A tryptophan sits on a loop of our target, a protein-disulfide reductase from Rhabditida, just ahead of a Cys-Pro-Pro-Cys motif. The surface around it was the site for a helical minibinder of 82 residues.

Here is the target sequence: MLLQRLAPSLQFTARRMASVFSGVPLKRNGGGSEDSSKLSNKVVGVYFSAHWCPPCRNFTPILKDFYDEISDDDFEIVFVSLDRSEGDLNTYLKEAHGKWLYVPFGDKNIESLSEKFGVSGIPALIILKPDGTVITKEGRAAVQSKPPKAALSSWKA

And here is the starting binder: EPVYISIKEMDELLDRLLERFKEKRPGISMDEAIEKIRNHFYSQGDENVLLKKVEDYFVYYTYMLTGDIQLGWDIFEEVMAE

Modelled complex:
Amino acid sequence: MLLQRLAPSLQFTARRMASVFSGVPLKRNGGGSEDSSKLSNKVVGVYFSAHWCPPCRNFTPILKDFYDEISDDDFEIVFVSLDRSEGDLNTYLKEAHGKWLYVPFGDKNIESLSEKFGVSGIPALIILKPDGTVITKEGRAAVQSKPPKAALSSWKA
Amino acid sequence: EPVYISIKEMDELLDRLLERFKEKRPGISMDEAIEKIRNHFYSQGDENVLLKKVEDYFVYYTYMLTGDIQLGWDIFEEVMAE
């Protein structure tokens, strides 16, 4: 009785970010597999991009500089690639990306994450609160117009 | 392995890509996007262009116009097989 009432509410609240990435494999650029639990208590940028996308190739280095300046554990990026091949994904990661997380090539969650956030064009950067709720779908504009620490502070508020 | 084509070959390829796009999506105009691609490469000043870059621009505009990730590659592969 009491345990049943408390457990569902606690599971829902405590697992909102894990719910967004539940069952989504994640790898770190330049590293190995990492569990989505590492996203707990972080502002997360979900970055939809592809190597074949010319404006993405212009934006990704800007995002890398932004990310590198926020060196603490309070901000993370999850890259969701629309690349056609693992080779193109790997080339893009090596040429332009920061040491952030990405969804492995060919994973079914690439399509489901695109649908979840209503992505209709790229580059797209969706900013999530630590609880997994969407702060803004206009993260690209913020990265291009605000100092990194100011942007992060505004997303935490 | 990089493949280069001349500006003339690029123009012919873009014409064929546009024609095939019109066949597959007659309700969506690709004309302006094709002209943007031409002008991009004309502005570079090179006599030859990297085929992969032409493909990338065509795939990008096809995606932005249609929301169909695969369509641009399908069209490109069909035209290149002719």

Every structure here, and every gain or loss in binding, was predicted by computation, and none was checked by measurement.

That tryptophan is the target's Trp52. In the starting model, the binder's third helix met it with Asp56, Val59, Tyr60 and Tyr63, and the fourth helix added Trp73. Binder Tyr57 and Tyr60 lay against the target's proline pair, Pro54 and Pro55, while the fourth helix faced target Arg84. Each mutant carried one mutation and was compared with the best design up to that point, which I'll call the parent.

Asp56Gly, in the third helix, made predicted binding far weaker. The aspartate had rested against target Trp52, and with glycine the binder could not be placed reliably on the target. Glycine removes the side chain and also tends to loosen a helix, so either effect may have contributed. The starting design remained the parent.

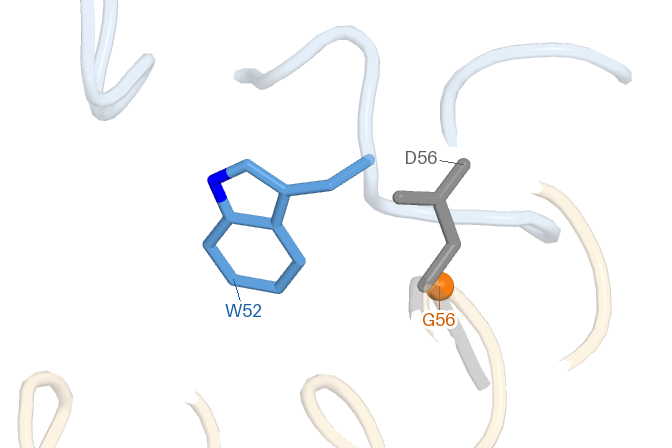
Asp56Gly is shown beside target Trp52, with the old side chain in gray, the new residue in orange and the target in blue. Dashes in these pictures mark polar contacts in a single prediction; the text follows the consensus of the predictions, so the two can differ.

In the Tyr57Trp mutant, the modelled interaction with the target was strengthened. The tyrosine, also on the third helix, had reached only target Pro54, whereas tryptophan covered Pro55 as well. Proline rings stack well against aromatic faces, and the broader indole probably suited the pair. Although binder Tyr60 lost its contact with target Trp52, this mutant became the parent.

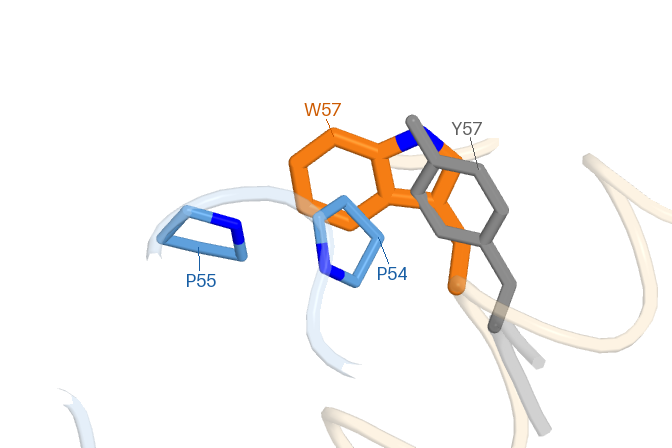
Tyr57Trp is shown with target Pro54 and Pro55.

For predicted binding, Gln70Asp in the fourth helix was about neutral. The glutamine had only grazed target Arg84. Aspartate formed a salt bridge with it, and binder Ile69 came into contact with target Trp52. These added contacts did not explain the flat result, and the parent kept its glutamine.

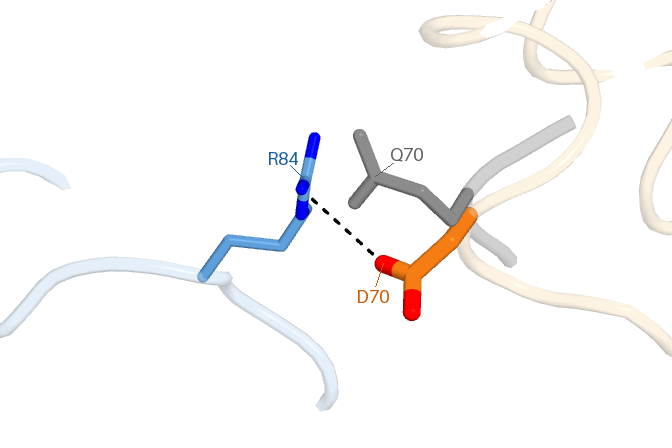
Gln70Asp is shown with target Arg84.

Trp57Gly made computed binding weaker. With the indole gone, this position had no lasting hold on target Pro54 or Pro55. Binder Tyr60 returned to target Trp52, but that apparently could not make up for the lost ring, so the tryptophan stayed.

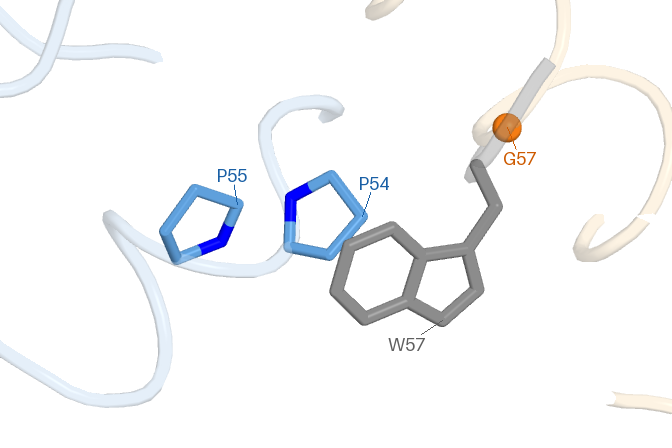
Trp57Gly is shown with target Pro54 and Pro55.

In the Trp73Phe mutant, the predicted interaction was strengthened. From the fourth helix, both the old ring and the new one lay against target Trp52 and Arg84, so the contacts alone did not account for the gain. Perhaps the smaller ring fitted more comfortably beside those two large side chains. Phe73 was carried forward along with Trp57.

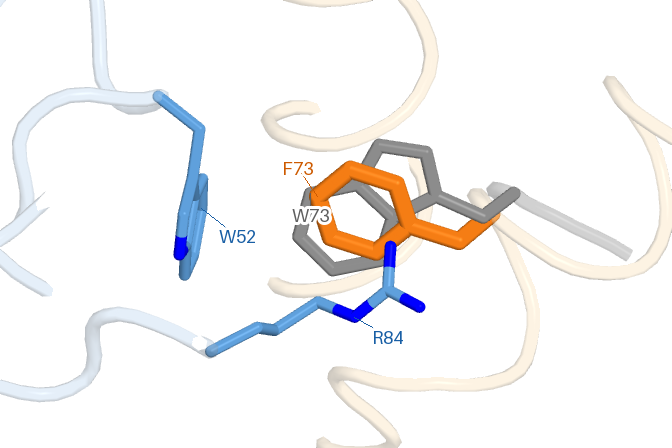
Trp73Phe is shown with target Trp52 and Arg84.

Gln70Glu was beneficial for modelled binding. Where glutamine had just brushed target Arg84, glutamate lay along it and formed a salt bridge, and binder Ile69 also reached the arginine. Glutamate has nearly the shape of glutamine, so adding a negative charge opposite a positive one was a plausible source of the gain, although aspartate had brought none in an earlier parent. Glu70 was kept.

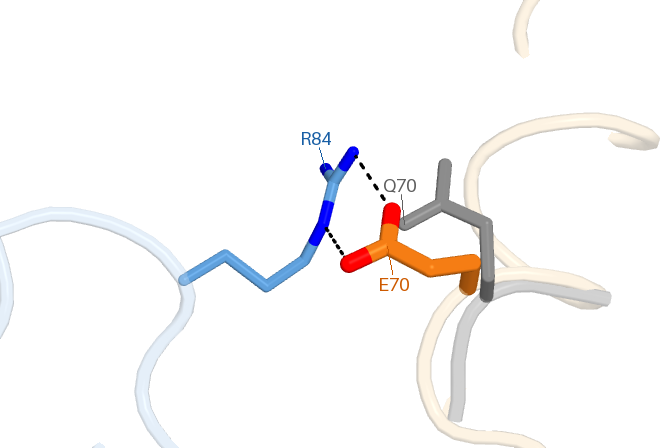
Gln70Glu is shown with target Arg84.

Val59Thr, back in the third helix, made predicted binding weaker. Valine had sat against target Trp52, and threonine hardly reached it. The two are close in size, but threonine trades a methyl group for a hydroxyl, which was probably a poorer neighbor for the indole. The parent was unchanged.

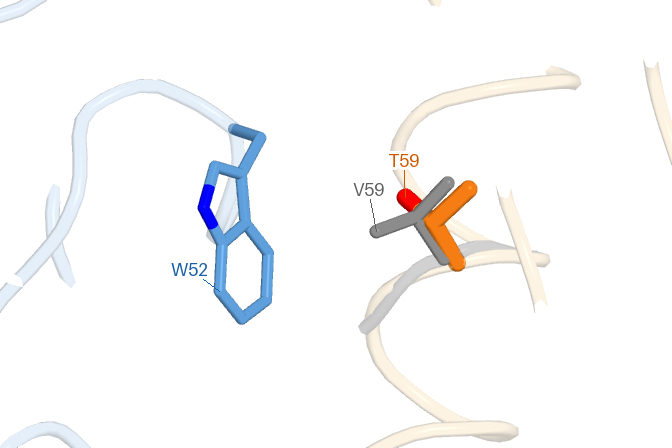
Val59Thr is shown with target Trp52.

In the Trp57Val mutant, the computed interaction was greatly weakened. Valine skimmed target Pro54 and missed Pro55. Elsewhere, binder Asp56 lost a contact it had by then made with target Pro54, and binder Ile69 left target Arg84, though binder Tyr60 regained target Trp52. A short, branched side chain seemed a poor substitute for a flat ring, even though it was hydrophobic. Why it cost more than glycine had was unclear, since the parents differed.

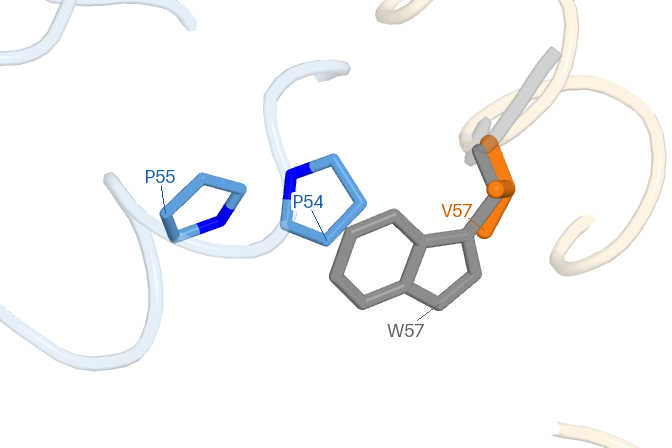
Trp57Val is shown with target Pro54 and Pro55.

For predicted binding, Val59Phe was detrimental. Phenylalanine still touched target Trp52, as valine had, but binder Asp56 came away from target Pro54. The extra bulk may have nudged the helix out of position. Taken with the threonine result, this suggested a place for something small and nonpolar, and valine stayed.

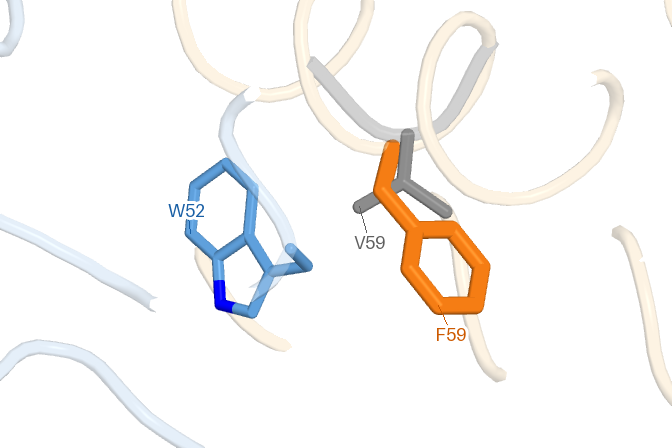
Val59Phe is shown with target Trp52.

Glu70Trp made modelled binding weaker. Tryptophan could still lie against target Arg84, but the salt bridge was gone, as was binder Ile69's contact with that arginine. An aromatic ring can pair well with arginine, yet here it appeared to be worth less than the carboxylate, which the parent retained.

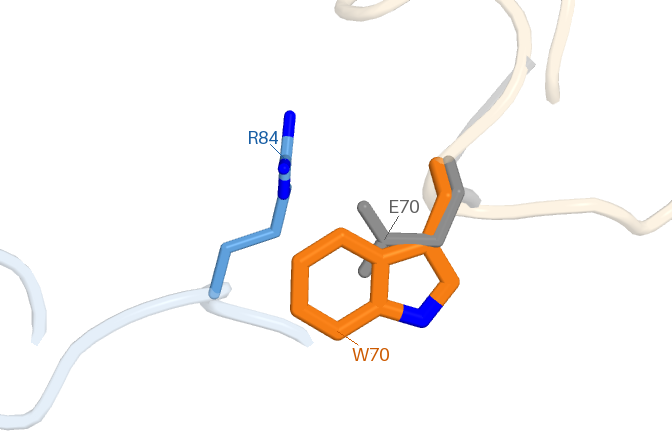
Glu70Trp is shown with target Arg84.

In the Ile69Pro mutant, the predicted interaction was weakened. From the loop between the third and fourth helices, isoleucine had touched target Trp52, Leu82 and Arg84, and proline held on to none of them. Binder Glu77 formed a salt bridge with Arg84, but that apparently did not replace the nonpolar contact. Proline may also have reshaped the loop, and it was not kept.

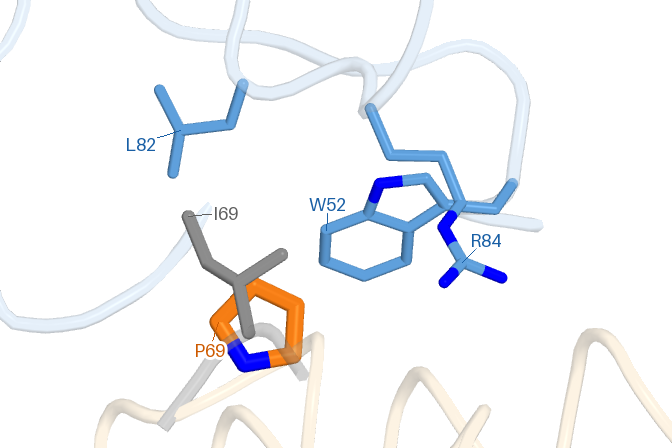
Ile69Pro is shown with target Trp52, Leu82 and Arg84.

Tyr63Ile was strongly detrimental to computed binding. From the third helix, the tyrosine had spanned target Trp52, Leu82, Gly121 and Ile122, linking separate loops of the site. With isoleucine, no trustworthy arrangement of the complex emerged. The shorter side chain probably could not bridge those loops, and the parent kept Tyr63.

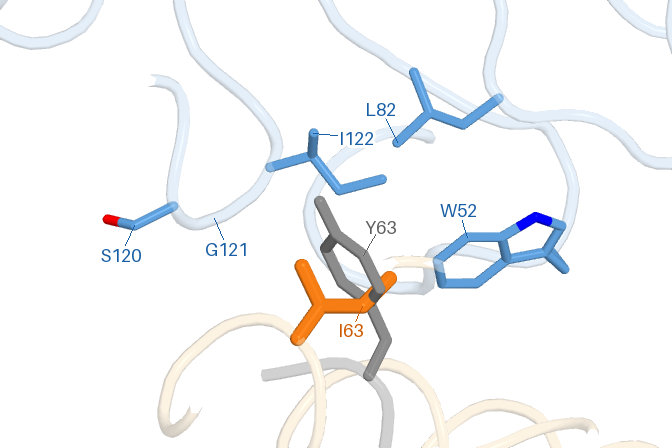
Tyr63Ile is shown with target Trp52, Leu82, Ser120, Gly121 and Ile122.

Trp57Tyr, a return to the starting residue, made predicted binding weaker. Tyrosine kept target Pro54 but gave up Pro55, and binder Asp56 lost its own contact with Pro54. This agreed with the forward mutation, now in a binder carrying Phe73 and Glu70, and supported the idea that covering both prolines mattered. Trp57 remained.

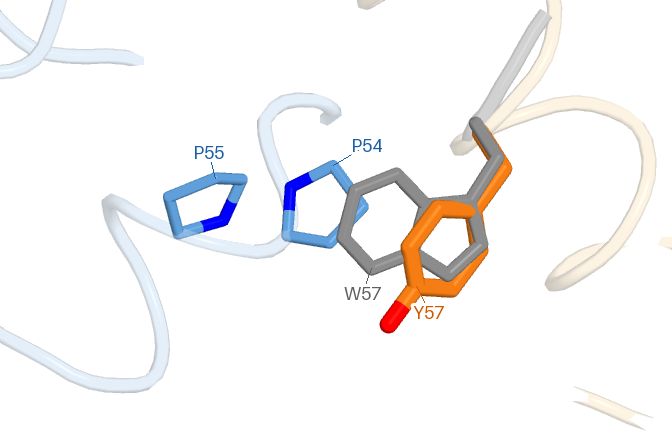
Trp57Tyr is shown with target Pro54 and Pro55.

In the Phe73Asp mutant, the modelled interaction was weakened. Aspartate stayed against target Arg84 and formed a salt bridge there, but it lost target Trp52, and binder Glu70 lost its bridge to the arginine. Binder Asp56 also left target Pro54, while binder Tyr60 regained Trp52. The mutant seemed to have swapped one salt bridge for another at the price of an aromatic contact, so Phe73 stayed.

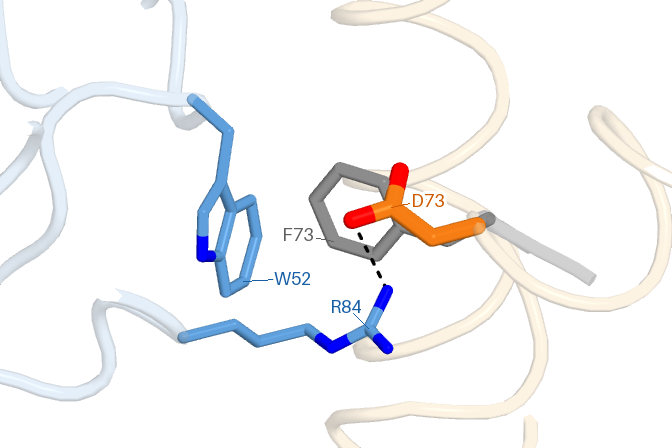
Phe73Asp is shown with target Trp52 and Arg84.

For predicted binding, Glu70Asp was roughly neutral. The shorter acid no longer lay along target Arg84 but kept the salt bridge, suggesting that charge mattered more than length in this parent. Recall that aspartate had also tied with glutamine. That comparison was made with Trp73 in the binder, so the value of the charge may have depended on its neighbors. Glutamate remained in place.

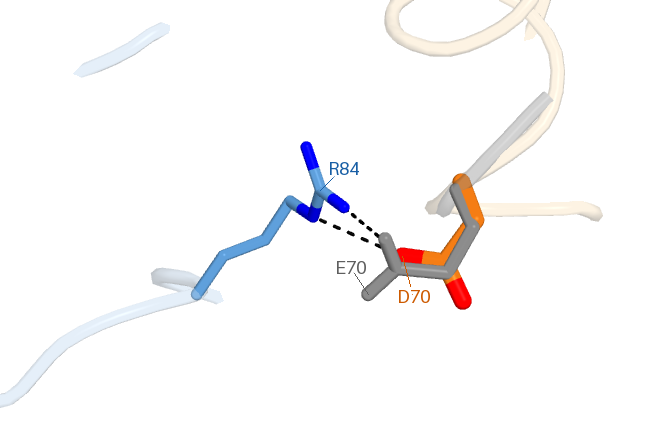
Glu70Asp is shown with target Arg84.

Lys53Glu, in the third helix, made computed binding stronger. The lysine had made no persistent contact with the target, whereas glutamate formed a salt bridge with target Arg57. Reversing the charge probably added an attraction and may also have removed a repulsion. This mutant became the parent.

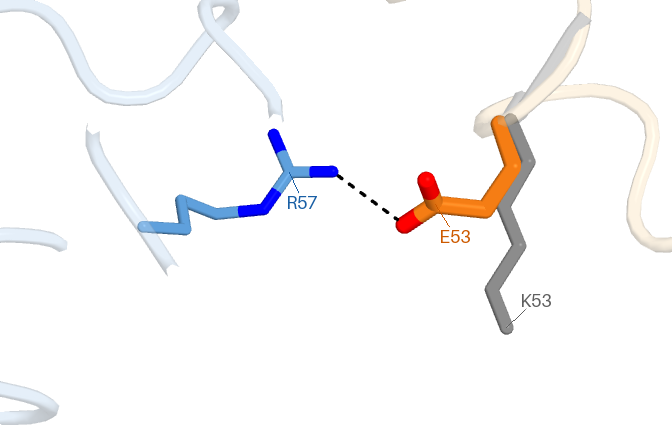
Lys53Glu is shown with target Arg57.

In the binder's Trp57Ser mutant, the predicted interaction was weakened. Serine made only glancing contact with target Pro54 and none with Pro55, and binder Asp56 slipped off Pro54 too. A small polar side chain presumably offered the prolines too little surface, and the tryptophan was retained.

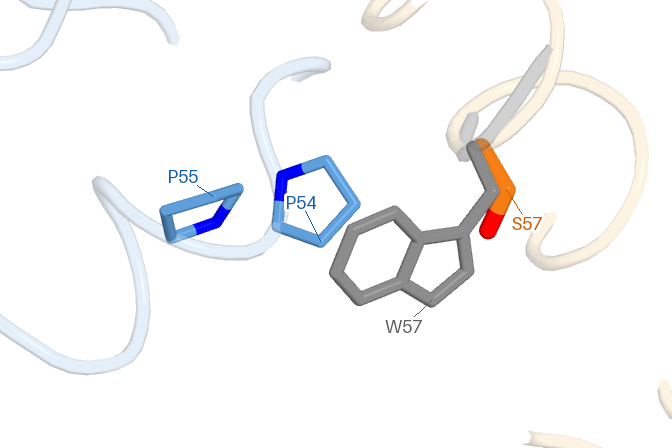
Trp57Ser is shown with target Pro54 and Pro55.

For modelled binding, Tyr63Trp was severely detrimental. Tryptophan still met target Trp52, Leu82 and Ile122, but lost Gly121. Binder Ile69 was parted from target Leu82, while binder Tyr60 regained target Trp52. These were modest shifts for so large a loss, but together with the isoleucine result they suggested a space suited to tyrosine's particular shape.

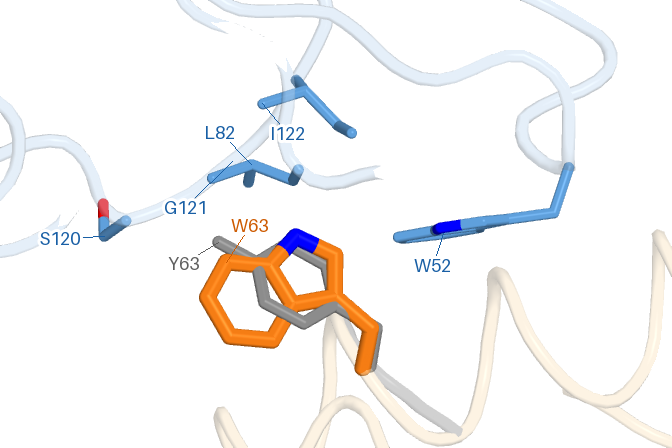
Tyr63Trp is shown with target Trp52, Leu82, Ser120, Gly121 and Ile122.

The best design of the series therefore carried Lys53Glu, Tyr57Trp, Gln70Glu and Trp73Phe. It was predicted to bind far better than the start, and its interface was modelled with confidence.

Here is its sequence: EPVYISIKEMDELLDRLLERFKEKRPGISMDEAIEKIRNHFYSQGDENVLLKEVEDWFVYYTYMLTGDIELGFDIFEEVMAE

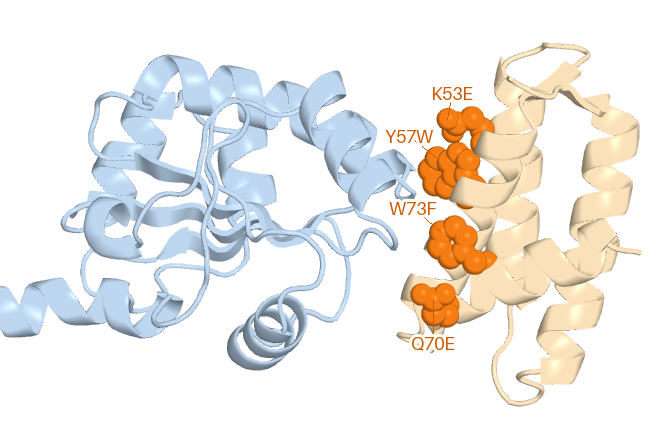
The whole final complex is shown with the target in pale blue, the binder in pale orange and the side chains that differ from the start as orange spheres.

So what did this target want from a binder? Around target Trp52, the predictions favored a close fit: a small nonpolar valine at binder position 59, tyrosine at 63, isoleucine at 69 and a compact phenyl ring at 73. Over the target's prolines, they favored the broad face of tryptophan at binder position 57. Binder Tyr60 also lay against that motif, and Met64 against target Gly121, though neither was varied.

Opposite the target's arginines, the predictions favored acids. Binder Glu53 and Asp56 both paired with target Arg57 in the final model, with Asp56 also touching Trp52 and Pro54. Glutamate at binder position 70 paired with target Arg84, and aspartate did about as well.

The predictions argued most strongly against glycine at binder position 56, valine at 57, and isoleucine or tryptophan at 63. They also disfavored the other smaller residues tried at 57, polarity or bulk at 59, proline at 69, tryptophan in place of the acid at 70, and a salt bridge at 73 gained at the expense of the ring against target Trp52.